The target is a bacterial protein, or possibly one domain of it.

Target sequence: MDQVVVFQKMFEQVRKEQNFSWFYSELKHHRIAHYIYYLATDNIRIITHDDTVLLLRGTRNLLKVSTTKNPAKIKEAALLHIRGKSTFREYCSTLAGAGVFPVGY

Starting minibinder sequence: SSSSFLLKLTFPFFGMPVEAYALFFDEESEIAEEAKEILNADVKKMSDKELLKLLDRMDRLVKKASKGSSKNGYGFIIIRFRV

The predicted pose of the binder on its target:
């Protein structure tokens, strides 16, 4: 299986199932040193320990982050997402609208 | 002062150190034109090479950001996860 396809499925699965212990184990298994999530464009740059750079394309439209901050909205969005009552996209949109960094990937 | 603002947050997430950068700007910011070009980009029509260059531009704007506060504006967030 193509390495980009493997990583795309890995991120899709964690966003769907929210099994973060499994996700962390998979990142280590694949020797990922770090990755960068670009919230506005929904793209991920992955850097491995051997300095390979991979691009994962997302499907979401651009998000602009509001400068109006709302801490109560942040807590509410996080609780909804943790309880499986919002998708990853809904969570990101809510946090961008609240003007605060989204929790998680 | 100013027309742009960088918020940097660091926190652990499931054992990973996470660095998040939220860049905010208003229409008067020196970065406003380039930031608006990025936010208006048709990412879905870009090749991988073009998109990587766009992401490099986002990284450069985050590094270039000045101190300040903005009452109104737009922004984008970059999140780095170290494994």

All structures and outcomes here are computed predictions, not assay results.

Trial 1 makes the binder mutations F11->K and M16->W, and is predicted to bind worse than the start. Binder M16, on strand 2, rests against target Y24 and L27, while binder F11 has no steady target contact. The variant cannot be placed reliably, so its contacts are unknown. Tryptophan may be too bulky to replace a flexible methionine, or the lysine may disturb the binder's fold.

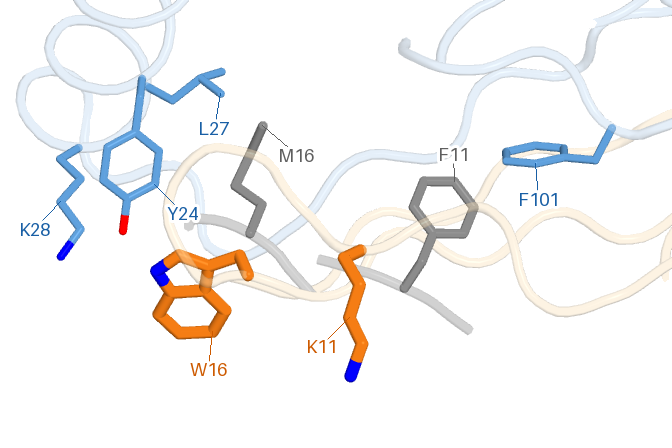
M16->W and F11->K overlaid on the earlier pose near target Y24, L27, K28 and F101, with old side chains gray, new ones orange and target residues blue. Each close-up shows one of several predicted models, with close polar atoms joined by dashes; some don't hold up in repeat predictions, and the text doesn't count them.

Trial 2 tries I38->T and L55->V on the starting design, and is predicted to be strongly deleterious. Binder L55, in helix 2, lies against target Y38, whereas binder I38 only grazes target L62. No dependable complex emerges. Both new residues are short, beta-branched and not especially suited to helices, so they may weaken the binder's helical packing.

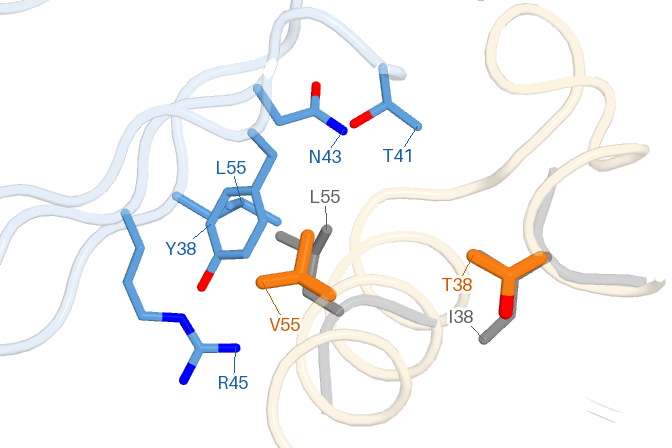
L55->V and I38->T, with target Y38, T41, N43, R45 and L55.

Trial 3 combines D48->W, F76->I and F81->N, and is predicted to bind worse. Binder D48 forms a salt bridge with target R57, which tryptophan cannot replace. Binder F81 meets target Y35, G104 and Y105, a largely aromatic patch that probably suits asparagine poorly, and binder F76 only brushes the target. The variant's placement is uncertain, so these explanations rest on the old contacts.

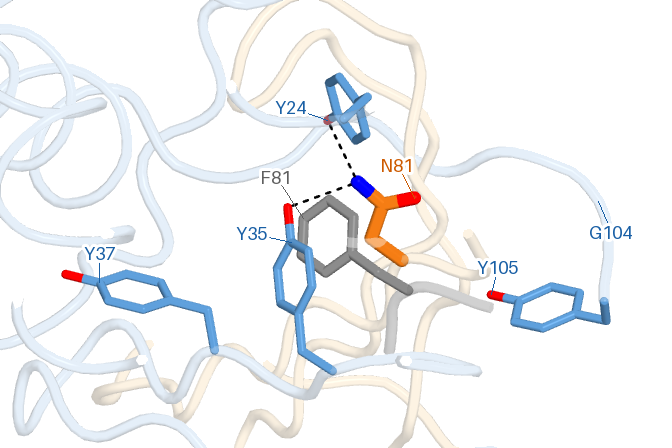
F81->N, with target Y24, Y35, Y37, G104 and Y105.

Trial 4, I78->A with I79->F in strand 3, is predicted to be deleterious. Binder A78 still touches target Y38, and binder F79 keeps its backbone hydrogen bond and packing with target Y37 while also reaching L95. Elsewhere, binder F11 gains target K75, but binder F24 loses target V65 and S66, and binder D59 stops packing against target Y38. The changed bulk along the strand may unsettle neighboring parts of the interface.

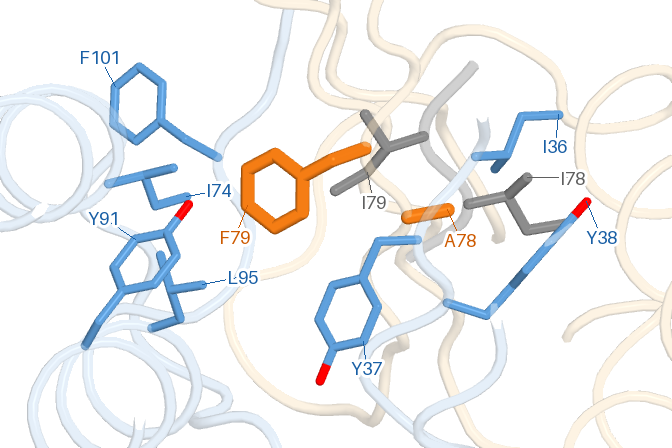
I79->F and I78->A, with target I36, Y37, Y38, Y91 and L95.

Trial 5 makes I79->V and F81->Y, and is predicted to bind better than the start. The two positions keep their backbone hydrogen bonds to target Y37 and Y35. Yet binder V79 no longer packs against target Y37, and binder Y81 retains target Y35 but gives up G104 and Y105. These contacts do not explain the gain, and neither mutation can take sole credit. Both carry forward in the best design so far.

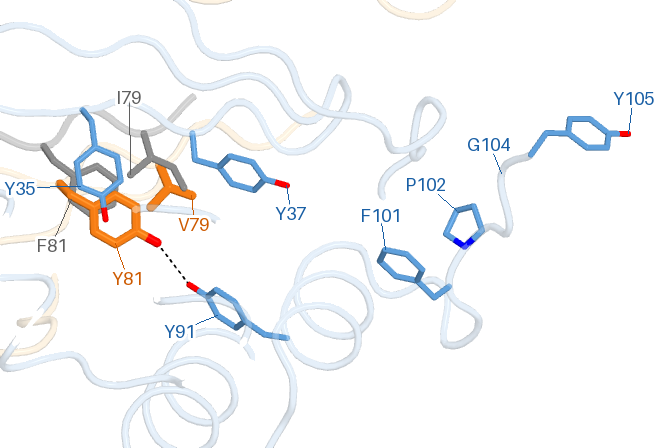
F81->Y and I79->V, with target Y35, Y37, Y91, G104 and Y105.

Trial 6 adds the loop mutations G15->Y and K71->N, and is predicted to be neutral against the best design so far. Binder Y15 settles against target Y24, which the glycine hardly reaches, and binder position 71 stays at the fringe of target T67. A few contacts appear elsewhere, while those from binder K44 to target N61 and binder Y74 to target K64 disappear. Gains and losses may cancel, and neither mutation is kept.

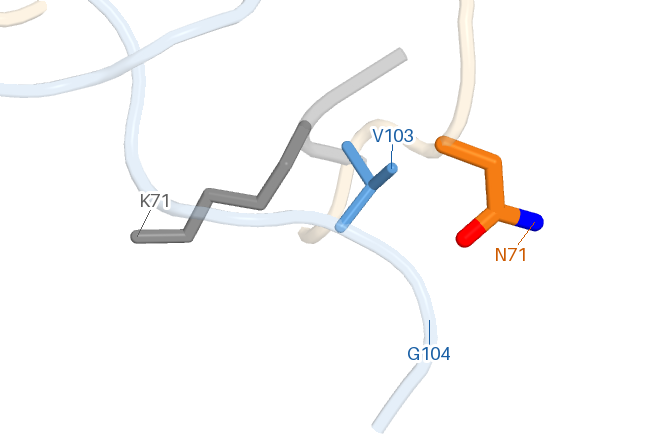
K71->N, with the old binder overlaid on the new pose and target V103 and G104 drawn.

Trial 7 pairs I38->R with N72->D, and is predicted to bind much worse. Binder I38 and N72 have only marginal contact with target L62 and T67, respectively, and the variant has no reliable bound structure, so contacts offer little explanation. One possibility is that helix 1 needs a hydrophobic residue at 38, which would also fit the threonine variant in trial 2.

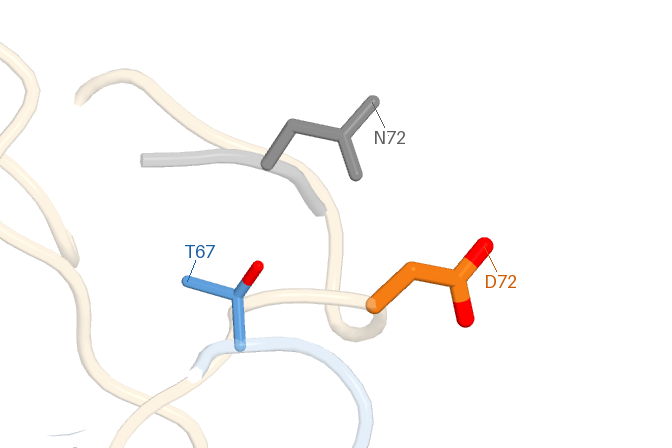
N72->D overlaid on the earlier pose, with target T67.

Trial 8 introduces F13->M, L39->F and R80->V, and is predicted to be deleterious. Binder M13 meets target F20 and I82 just as phenylalanine does, and binder position 39 stays peripheral. Binder V80 keeps target I36 but loses the arginine's contact with target H34. Shorter reach at 80 or the missing ring at 13 could matter, despite some new packing elsewhere.

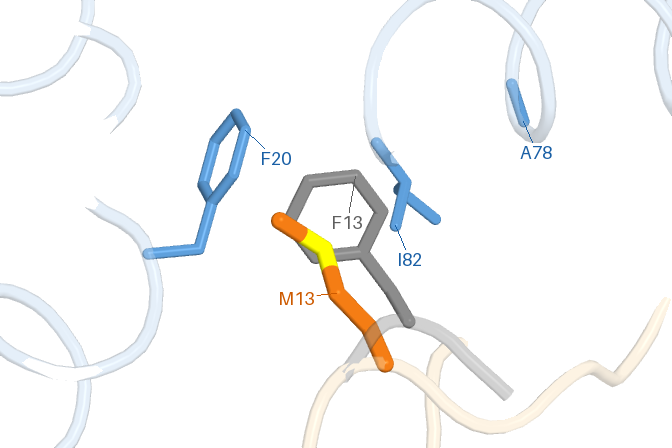
F13->M, with target F20, A78 and I82.

Trial 9, D48->L with V83->F, is predicted to be strongly deleterious. Binder V83 nestles among target Y24, L27, K28, I32 and A33, and pairs its backbone with A33. The variant gives no trustworthy pose. Phenylalanine may overfill that pocket, but leucine at binder position 48 also removes the charge that pairs with target R57, so either could be responsible.

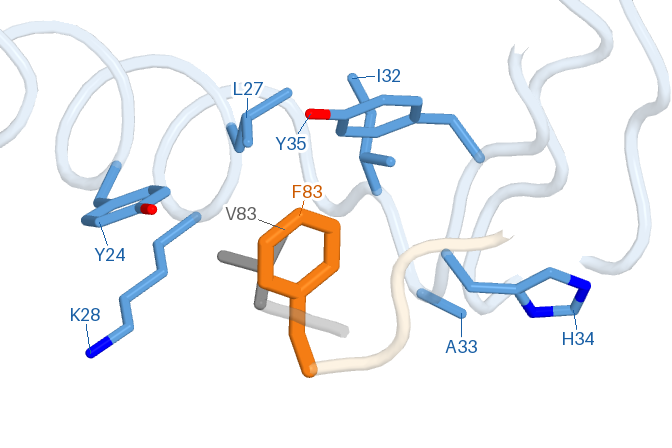
V83->F, with target Y24, L27, K28, I32 and A33.

Trial 10 tests F24->Y and R82->H, and is predicted to bind about as well as the best design so far. Binder F24 leans on target T67, while the tyrosine only skims target V65 and T67. Binder position 82 hardly engages target A33 and H34 with either side chain. Keeping a ring at 24 and changing a peripheral residue seems tolerable, but the pair is not carried forward.

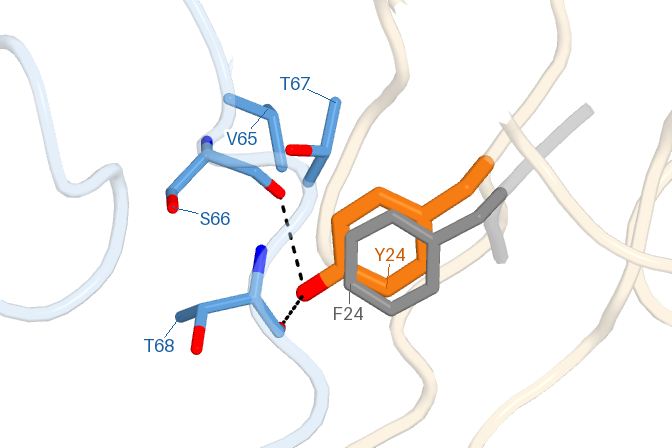
F24->Y, with target V65, S66, T67 and T68.

Trial 11 makes L7->H and L39->G, and is predicted to bind worse. Binder H7 keeps the leucine's contact with target P71 and adds K69, while binder position 39 has little target contact before or after. The interface does not account for the decline. Glycine may destabilize helix 1, or histidine may suit strand 1 less well than leucine.

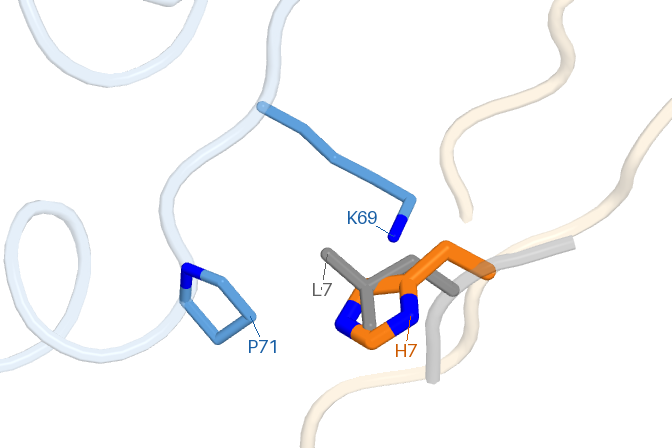
L7->H, with target K69 and P71.

Trial 12 changes two loops with V43->L and G73->Q, and is predicted to bind much worse. Binder L43 keeps its contacts with target T41 and R57 and adds L62. Binder G73 hydrogen-bonds through its backbone to target T67, whereas the glutamine has no steady partner. The binder also shifts, losing contacts with target I82 and N61. Glycine may allow a loop shape that glutamine resists, though the larger leucine could also drive the movement.

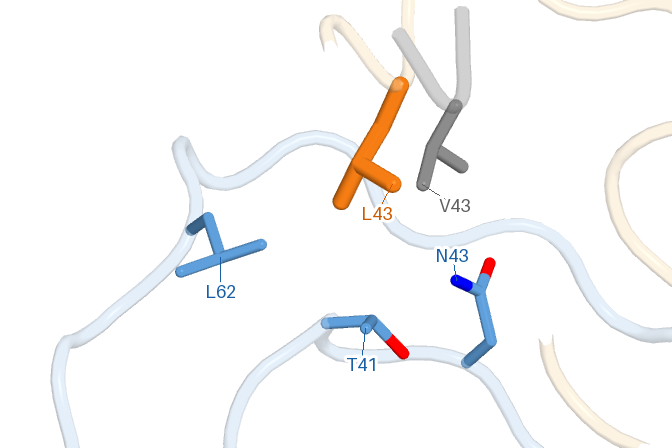
V43->L, with target T41, N43 and L62.

Trial 13, M58->K with R80->Y, is predicted to be strongly deleterious. Binder M58 sits against target Y38, and binder R80 lies along target H34 and I36. The new complex is too uncertain to read. Lysine might bury a charge beside the target's ring, and tyrosine may fit poorly in space occupied by a flexible arginine.

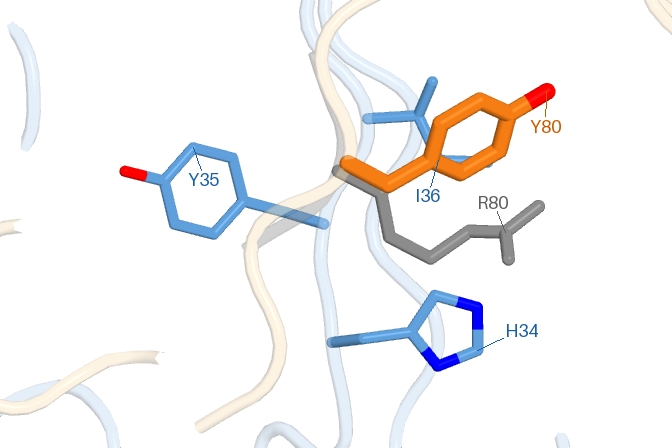
R80->Y, with target H34, Y35 and I36.

Trial 14 makes M46->Q and D48->Q, and is predicted to bind far worse. Both original binder residues hold target R57, M46 through its backbone and D48 through a salt bridge. No convincing pose is found for the variant. Tryptophan, leucine and glutamine at 48 all remove the negative charge and all occur in poorer designs. That suggests the salt bridge matters, although each comes with other mutations.

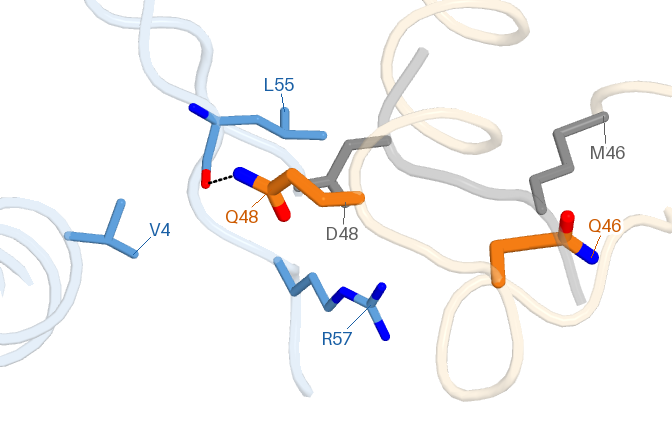
D48->Q and M46->Q, with target V4, L55 and R57.

Trial 15 combines F11->W and L51->F, and is predicted to be deleterious. Binder W11 keeps target A78 and adds I82. Binder F51 keeps target N43, L55 and R57 and adds T41, while binder V43 loses its own contact with that threonine. The ring at 51 may crowd its neighbor, a reminder that touching more residues need not mean fitting better.

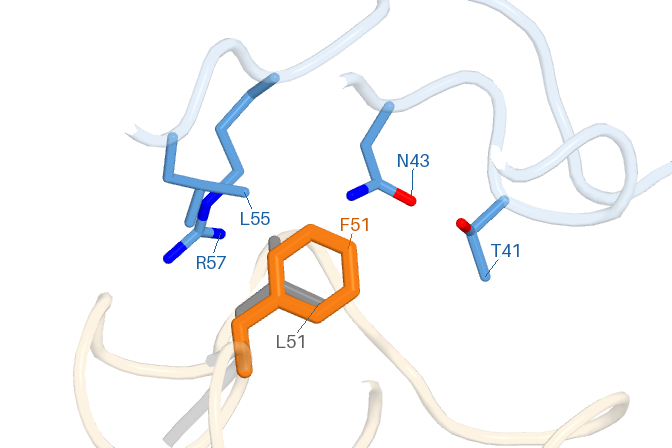
L51->F, with target T41, N43, L55 and R57.

Trial 16 introduces S70->V, Y74->E and V79->I, and is predicted to be strongly beneficial. Binder V70 rests against target T67, where the serine has no steady contact. Binder E74 replaces the tyrosine's packing against target K64 with a salt bridge, and binder position 79 returns to isoleucine, still backbone-bonded to target Y37. Binder K44 loses its hydrogen bond to target N61. The new charge pair is a plausible source of the gain, but the trial does not isolate it. All three mutations join Y81 in the best design so far.

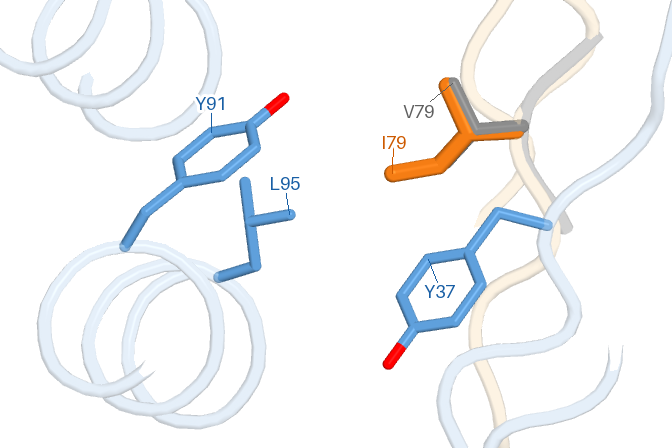
V79->I, with target Y37, Y91 and L95.

Trial 17, L7->I with A20->T, is predicted to be neutral. Binder I7 meets target K69 and P71, where leucine only grazes P71, and binder T20 newly reaches target I74. Binder L9 and F14 change partners, and binder Y81 loses a hydrogen bond to target Y91. The contacts seem redistributed with no net benefit, so the best design so far stands.

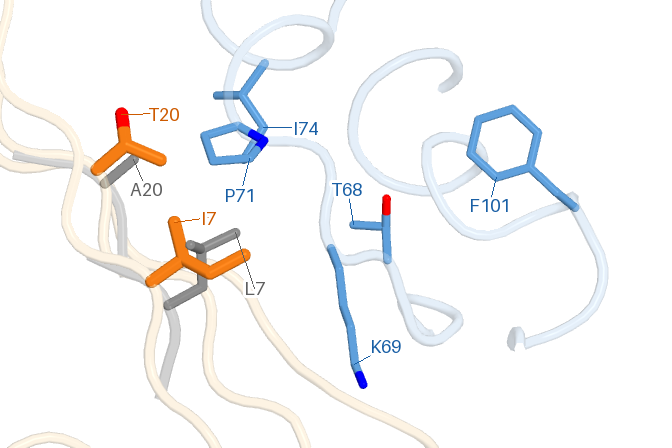
L7->I and A20->T, with target T68, K69, P71, I74 and F101.

Trial 18 makes L55->Q and I77->V, and is predicted to bind better. Binder Q55 preserves the leucine's contact with target Y38 and adds packing and a hydrogen bond with target R45. Binder V77 keeps its backbone bond to target L39 and its packing with target L39 and V65, but no longer reaches L95. Glutamine's length and polar tip may suit a site between a tyrosine and an arginine, and the valine at 55 in trial 2 offers neither. The two effects are not separated, and both mutations carry forward.

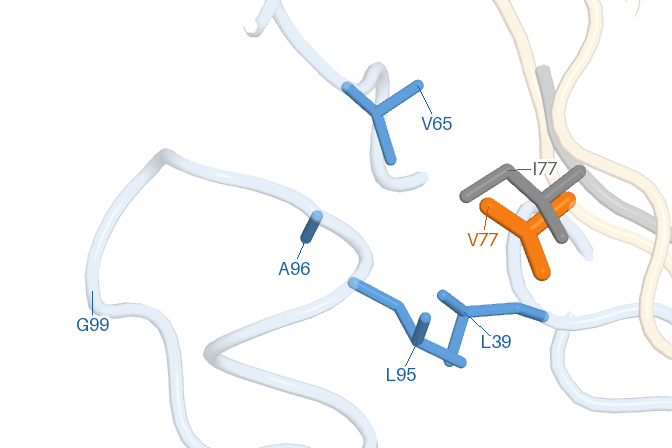
I77->V, with target L39, V65, L95, A96 and G99.

Trial 19 tries F24->T and S47->E, and is predicted to be deleterious. Binder F24 spans target V65, S66 and T67, a stretch that threonine scarcely reaches. Binder S47 makes a backbone hydrogen bond to target R57, while the glutamate only brushes that arginine and forms no salt bridge. Either loss could explain the result, and a nearby opposite charge evidently does not guarantee a pairing.

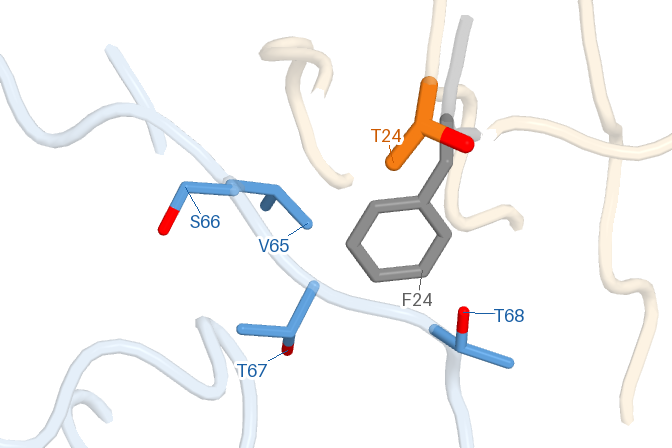
F24->T, with target V65, S66, T67 and T68.

The best design overall comes from trial 18. It differs from the start by L55->Q, S70->V, Y74->E, I77->V and F81->Y, and is predicted to bind far better, with a confidently modelled interface.

Final sequence: SSSSFLLKLTFPFFGMPVEAYALFFDEESEIAEEAKEILNADVKKMSDKELLKLQDRMDRLVKKASKGSVKNGEGFVIIRYRV

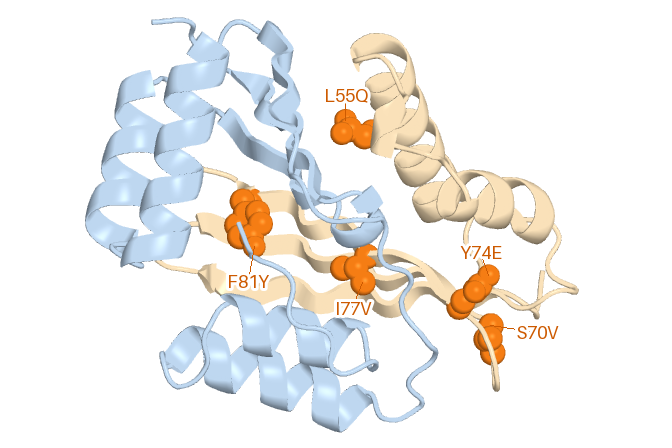
The whole final complex, with the target pale blue, the binder pale orange and side chains that differ from the start as orange spheres.

The predictions favor a binder whose strand 3 pairs backbone to backbone with the target, joining binder V77, I79, Y81 and V83 to target L39, Y37, Y35 and A33, respectively. Binder G73 and G75 extend the pairing to target T67 and V65. The favored side chains are valine or isoleucine at 77 and 79, an aromatic at 81 and a compact valine at 83. Around this strand, binder F13, F14 and M16 cover the hydrophobic patch of target F20, Y24 and L27, and an aromatic at binder position 24 lies over target V65 to T67. Binder M58 and I78 meet target Y38, and binder L51 fits among target N43, L55 and R57.

The predictions also favor well-placed partners for the target's positive charges: binder D48 and the preceding loop backbone for target R57, binder Q55 and D56 for target R45, and binder E74 for target K64. They disfavor designs that remove the binder's acid at 48, glycine at 73 or ring at 24, add bulk at 16, 43, 51, 79 or 83, or put polar or charged residues at 38 or 58. Since every trial changes several residues, these preferences are inferences from combinations.